# Reshaping a minibinder against a bacterial ester cyclase

The target was a bacterial ester cyclase: MSRENEELVRRLMTEVWNERKFDAIDELCSETFVIHDPSAPLLPTGPDAAKLYIGAFIAAFPDAKVEIHDLFAAGDRVALRWSAAGTHRGELNGIPPTHRHVSFTGLAIYRLANGRIEEDWVSADMLGLLQQLGALPG

The starting design was a 66-residue minibinder: SPDFAPFLNPKYASKLFAIAYGPGYTLEDVIEHIEELIEELEEDGVESDLKKTLERALKEWRRRAQ

Folding the sequences together gives this model.
């Protein structure tokens, strides 16, 4: 169960985020899936939340790559410490493409049920991302 | 058949990012952005899973706004 739950999260990172296998989202995420990210407060529910969340980032950073640094399960939860890197090639939040390379980190907790991902709580260093793009003082 | 290539196209990044990552946006703002992106995809002749995803999201957001 905990090894199976870790594998589901690992598949989301590798198959979807890194390999662009968006059809795997329908397999991995439940129909009631919810993403909790303060930077993305209005996502729909279900697999479409993941498609929009991941797709929007990749549209702005087409070469985005995620690395797993820590991944472990406890009960029905999986903790993930990750980093992401990419080149800014698509407009975001009114910022035209800067072509800058960015690298930033984050944490997530996933809740698993019935062999599917049900919830995702994300805290990403969006301040660091925006600073690297030249969009904030610092 | 499924076609997710438009999710990877920087042309659509501005509206996709506003739909997905717009903190402080109202539900009405997101609805407007989804409508605009669907219209752009139609003008571009794009029939894809992105458009289907946006159409489902729009239906959900309109229902919540009632």
């Amino acid at each position: 169960m905990s090894r199976e739950n870790e594998e589901l999260v690992r598949r989301l990172m590798t198959e979807v985020w890194n390999e662009r296998k968006f059809d795997a989202i329908d397999e991995l995420c439940s129909e009631t899936f919810v993403i909790h990210d303060p930077s993305a407060p209005l996502l729909p529910t279900g697999p479409d939340a993941a498609k929009l969340y991941i797709g929007a980032f990749i549209a702005a950073f087409p070469d985005a790559k995620v690395e797993i640094h820590d991944l472990f399960a406890a009960g029905d939860r999986v903790a993930l410490r990750w980093s992401a890197a990419g080149t800014h090639r698509g407009e975001l939040n009114g910022i035209p493409p800067t072509h800058r390379h960015v690298s930033f980190t984050g944490l997530a907790i996933y809740r698993l049920a019935n062999g599917r991902i049900e919830e995702d709580w994300v805290s990403a260093d969006m301040l660091g991302l925006l600073q690297q793009l030249g969009a904030l003082p610092g | 058949s499924p076609d997710f290539a438009p999710f990877l196209n920087p042309k659509y990044a501005s509206k996709l990012f506003a739909i997905a990552y717009g903190p402080g946006y109202t539900l009405e703002d997101v609805i407007e952005h989804i409508e605009e992106l669907i219209e752009e995809l139609e003008e571009d002749g794009v029939e894809s899973d992105l458009k289907k995803t946006l159409e489902r999201a729009l239906k959900e957001w309109r229902r919540r706004a009632q």

Every structure and outcome here was computed, and none has been confirmed by experiment.

## Helices 2 and 4

Round 1 made the change F17->L in the binder's helix 2, and the complex was predicted to hold about as well as before. Phenylalanine had rested against target A56, F57, L92 and N93. Leucine kept A56 and L92 and added A60, while binder S14 lost its backbone hydrogen bond to target E91. A smaller hydrophobic side chain apparently sufficed here, but it offered no advantage, so F17 stayed.

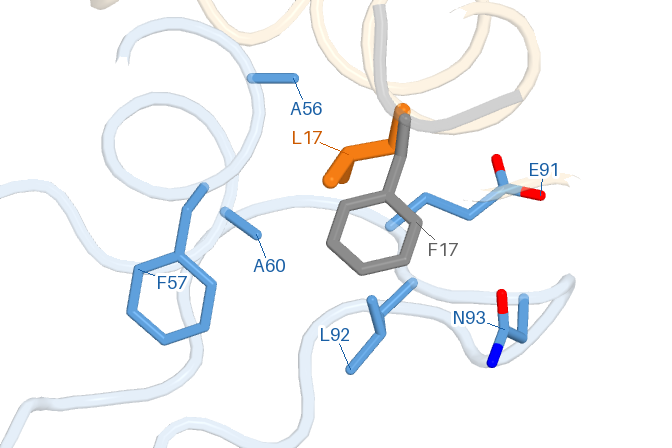
F17->L, with the old side chain in gray, the new one in orange, and target residues including A56, F57 and L92 in blue. The close-ups each come from a single predicted structure, whose polar contacts are dashed; only those that persist from model to model count as bonds in the text.

After A13->F in round 2, the binder showed a loss in predicted affinity relative to the start. The helix 2 alanine had nestled against target A59, A60 and G90, whereas phenylalanine reached only A59. Binder F7, L8 and P10 also lost touch with target F22, R20 and P62, respectively. The ring was probably too bulky for this close approach, and A13 remained.

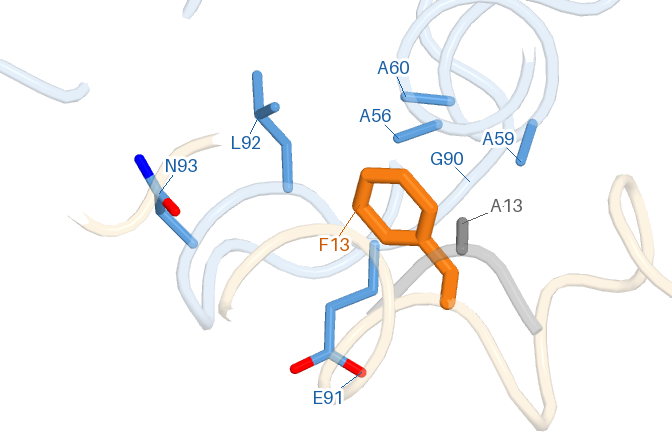
A13->F beside target A59, A60 and G90.

In round 3, the modelled grip of the A57->W variant loosened. On helix 4, alanine had touched target P44, and tryptophan extended that to D48 and L52. However, its binder neighbors T53 and E60 stopped resting against target L52 and P44, respectively. The large indole seems to have gained contacts at their expense, and the change was dropped.

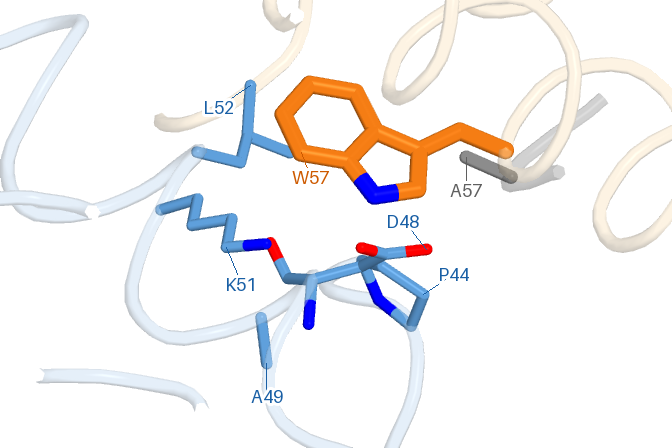
A57->W with target P44, D48 and L52.

## Helix 2 and the loop that follows it

Round 4 tried G22->S, and the computed outcome was a far more stable complex. This loop glycine had only grazed target S39 and P41, and serine did little more, also brushing L42. Elsewhere, binder F17 traded target A56 for A60, and helix 1 lost some contact. The contacts do not explain so large a gain, though serine, being less flexible than glycine, may have steadied the loop. This became the best design so far.

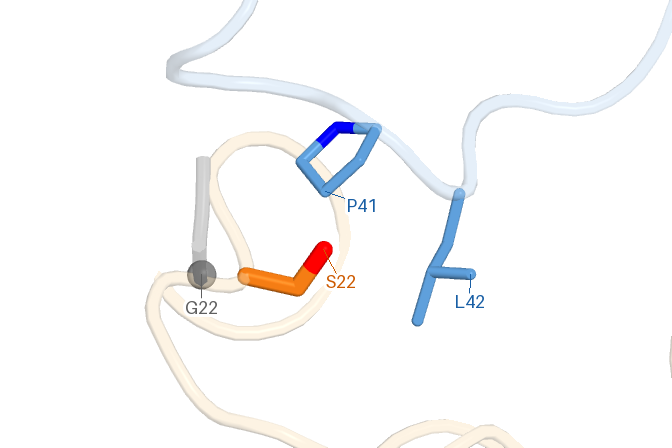
G22->S near target P41 and L42.

With S14->G in round 5, the predicted complex stayed about as strong as the best design so far. Serine had leaned against target E91, while glycine met that residue through a hydrogen bond between backbones. Such a bond needs no side chain, which may be why the serine was dispensable. The design kept S14.

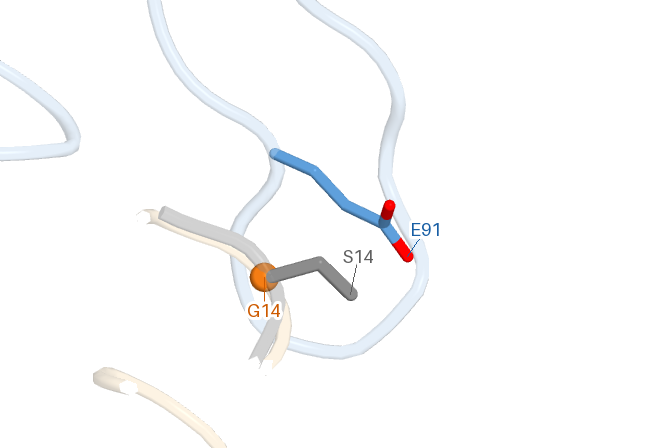
S14->G opposite target E91.

After A13->M and Y21->S together in round 6, predicted affinity fell sharply. The loop tyrosine had lain across target S39, A40, Y53, A56 and F57 and hydrogen-bonded to the backbone of Y53. Serine gave all that up and touched only target N93. Methionine at binder position 13 kept target A59 but exchanged G90 for G55 and A56. Losing the aromatic anchor is a plausible cause, but so is crowding at position 13, and the pair cannot be separated. Neither change was kept.

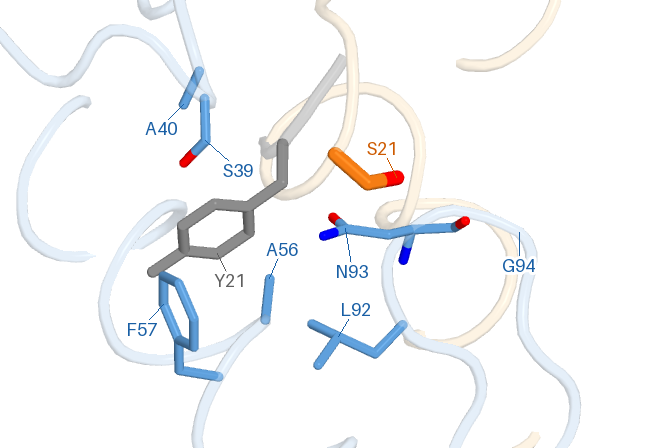
Y21->S among target S39, A40, A56, F57 and N93.

Round 7 paired A13->S with L27->I, and the modelled grip neither tightened nor loosened. Serine sat against target A59, A60 and G90 and hydrogen-bonded to the backbone of E91. On helix 3, isoleucine made firmer contact with target L42 than leucine had. The result fits the idea that position 13 accommodates small side chains, but neither change was carried forward.

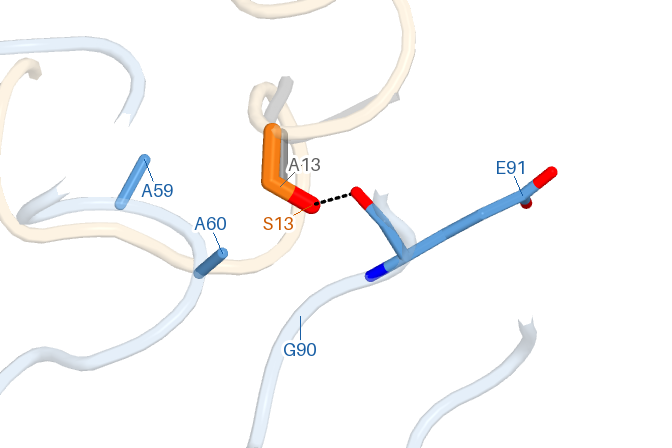
A13->S with target A59, A60, G90 and E91.

## Around the target's S39 to P44 loop

Round 8 combined P23->E with W61->L, and together they were predicted to stabilize the complex. Proline had made no lasting contact, whereas glutamate settled against target S39 and formed a backbone-to-backbone hydrogen bond with it. On helix 4, tryptophan had touched target L42 and P44 and hydrogen-bonded to the L42 backbone; leucine merely skimmed L42.

Replacing proline frees a backbone NH and allows new loop shapes, which could have favored pairing with target S39. Neither change was tested alone, so the credit belongs to the pair. Both joined G22->S in the best design so far.

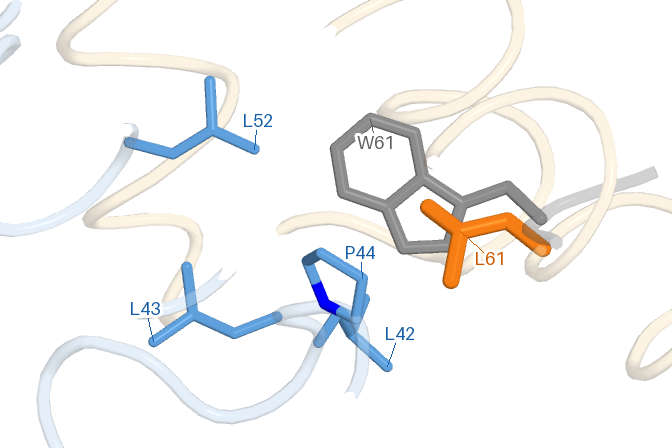
W61->L beside target L42, L43 and P44.

## Across helices 1, 2 and 3

With F4->Y and S14->G in round 9, the computed strength of the complex stayed much the same. On helix 1, phenylalanine had contacted target F22 and D23. Tyrosine kept F22 and swapped D23 for K51, to which it also hydrogen-bonded. Glycine preserved the backbone bond to target E91. The added polar contact brought no evident benefit, and both changes were set aside.

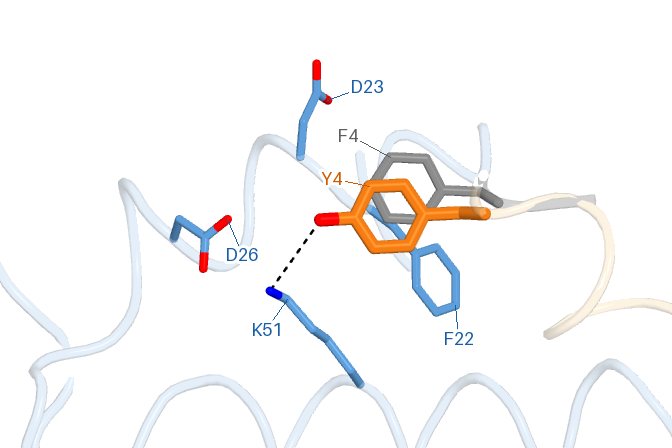
F4->Y near target F22, D23 and K51.

After Y25->M and L27->V in round 10, predicted affinity was on a par with the best design so far. Methionine in the binder's loop only brushed target L42, as tyrosine had, while valine sat more closely against it. As in round 7, a snugger fit between binder position 27 and this leucine came with no overall gain. Neither change was adopted.

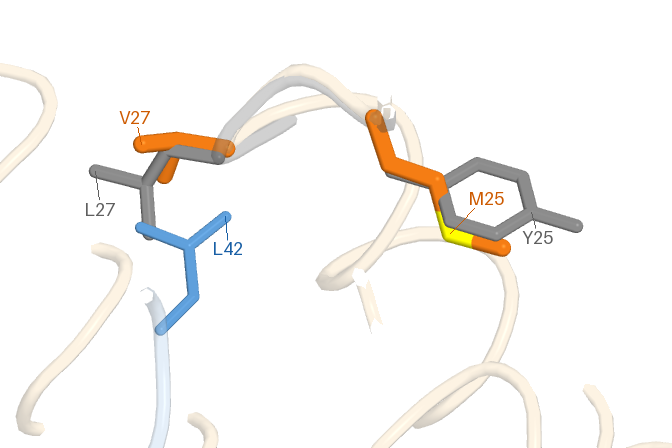
Y25->M and L27->V around target L42.

Round 11 tested S14->G alone on the design from round 8, and the modelled grip was essentially unaltered. Glycine gave up serine's close fit against target E91 but retained the backbone hydrogen bond. This again suggested that the side chain contributed little, and S14 stayed.

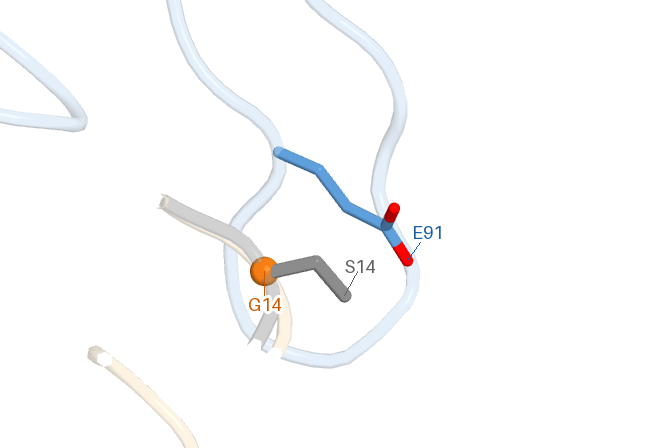
S14->G next to target E91.

Round 12 introduced A20->L, and the predicted outcome was a much less stable complex. Alanine, at the end of helix 2, had touched target L52. Leucine reached L43 as well, and binder L16 and F17 gained contacts too. On helix 1, however, F4, F7 and L8 parted from target D23, F22 and R20, respectively. The larger side chain may have acted as a wedge that shifted how the whole binder sat. A20 was retained.

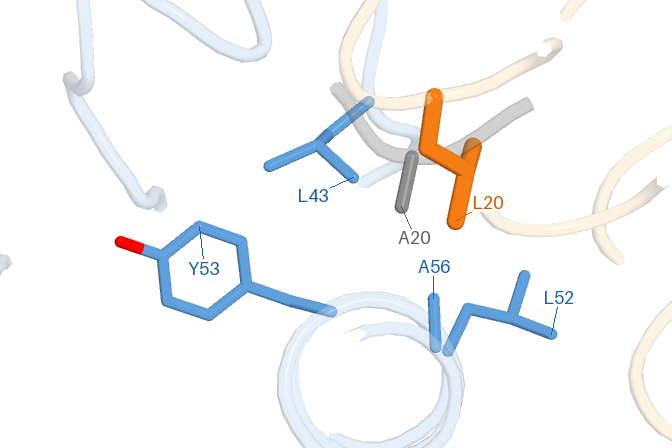
A20->L among target L43, L52, Y53 and A56.

With F4->M and L8->G in round 13, the complex was predicted to hold much as before. Methionine found no consistent partner where phenylalanine had met target F22 and D23. Leucine had lain against target R20, F22 and I58, while glycine made only glancing contact around I58 and A59. These helix 1 side chains apparently mattered less than their contacts implied, but neither change was kept.

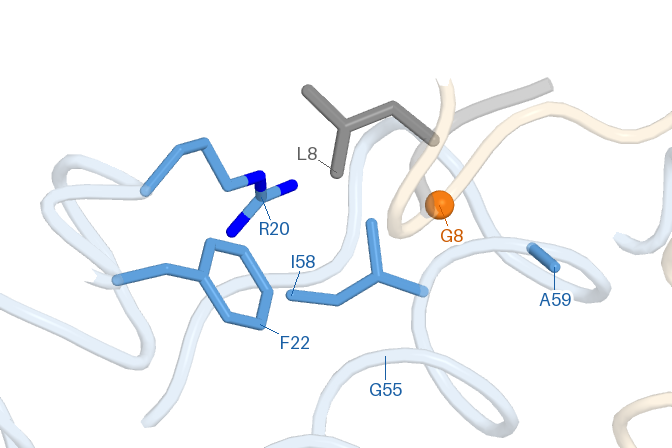
L8->G with target R20, F22 and I58.

After F4->Y alone in round 14, expected affinity again matched the best design so far. Tyrosine held on to target F22 and D23 and added K51, including a hydrogen bond. A surface lysine already bonds readily to water, so a new partner may offer little net reward. F4 stayed.

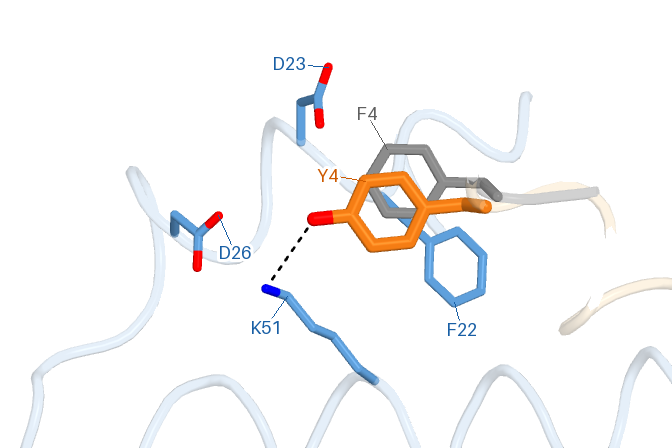
F4->Y alongside target F22, D23, D26 and K51.

## The binder's loops and helix 4

In round 15, the predicted grip of the S48->G variant was neither firmer nor weaker. This binder loop position made no sustained contact with the target as either serine or glycine, so there was probably little to gain or lose. The change was not taken up.

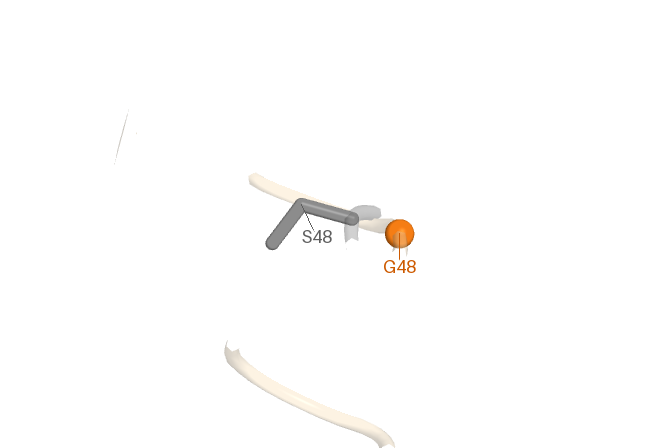
S48->G, with no target residue close enough to be drawn.

Round 16 combined E23->V with L54->F, and the pair destabilized the modelled complex. Valine still touched target S39 but lacked glutamate's backbone hydrogen bond to it. On helix 4, phenylalanine pressed against target L52, which leucine had only grazed, while binder T53 lost its own contact with L52. Either the missing bond or the added bulk could have been responsible, and both changes were dropped.

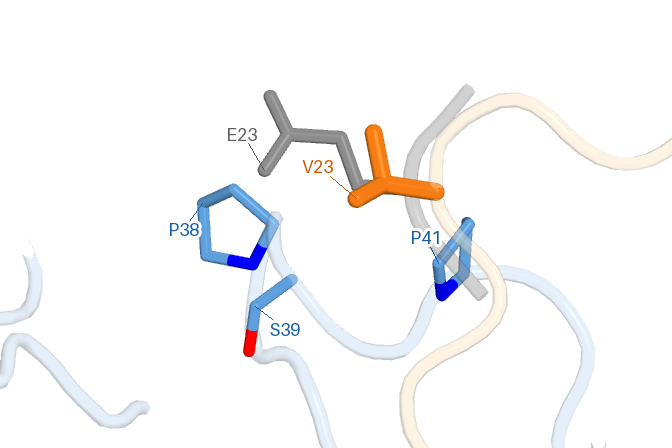
E23->V beside target P38, S39 and P41.

## The whole interface

The best design overall came from round 8 and carried G22->S, P23->E and W61->L. It was predicted to bind far better than the start, with a confidently modelled interface.

Its sequence was: SPDFAPFLNPKYASKLFAIAYSEGYTLEDVIEHIEELIEELEEDGVESDLKKTLERALKELRRRAQ

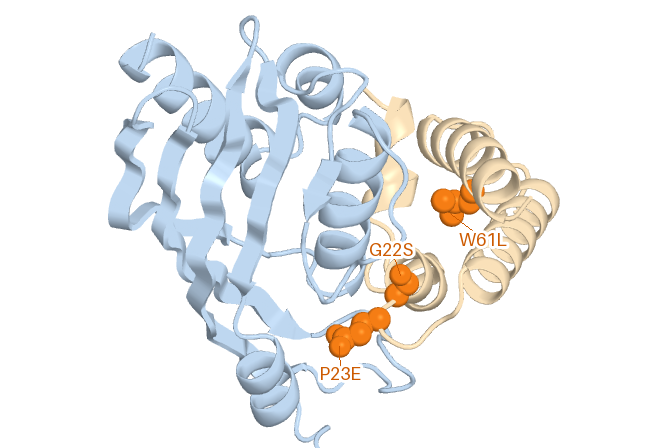
The final complex, with the target in pale blue, the binder in pale orange, and side chains that differ from the start as orange spheres.

The predictions favored a binder whose loop after helix 2 paired with the target's backbone. In the final model, binder S22 and E23 both formed backbone hydrogen bonds with target S39. Serine in place of glycine at 22 was the only change to bring a gain by itself. Glutamate at 23 appeared preferable to proline or valine, although each comparison included another change.

Around that loop, the favored interface was largely hydrophobic. Binder Y21 lay against target Y53, A56 and F57 and is probably best kept as tyrosine, while position 17 accepted phenylalanine or leucine against target L92. Binder F7 covered target F22 and L52, V30 met target L42, R56 formed a salt bridge with target D48, and E60 hydrogen-bonded to target T45. Those last positions were never varied, so their importance remains untested. Binder positions 4, 8, 14, 25, 27 and 48 tolerated the changes tried without benefiting.

The predictions also favored small side chains where the helices lay close to the target: alanine or serine at binder position 13, and alanine at 20 and 57. Bulk at those sites is the main thing to avoid, since large residues weakened predicted binding even when they made new contacts of their own.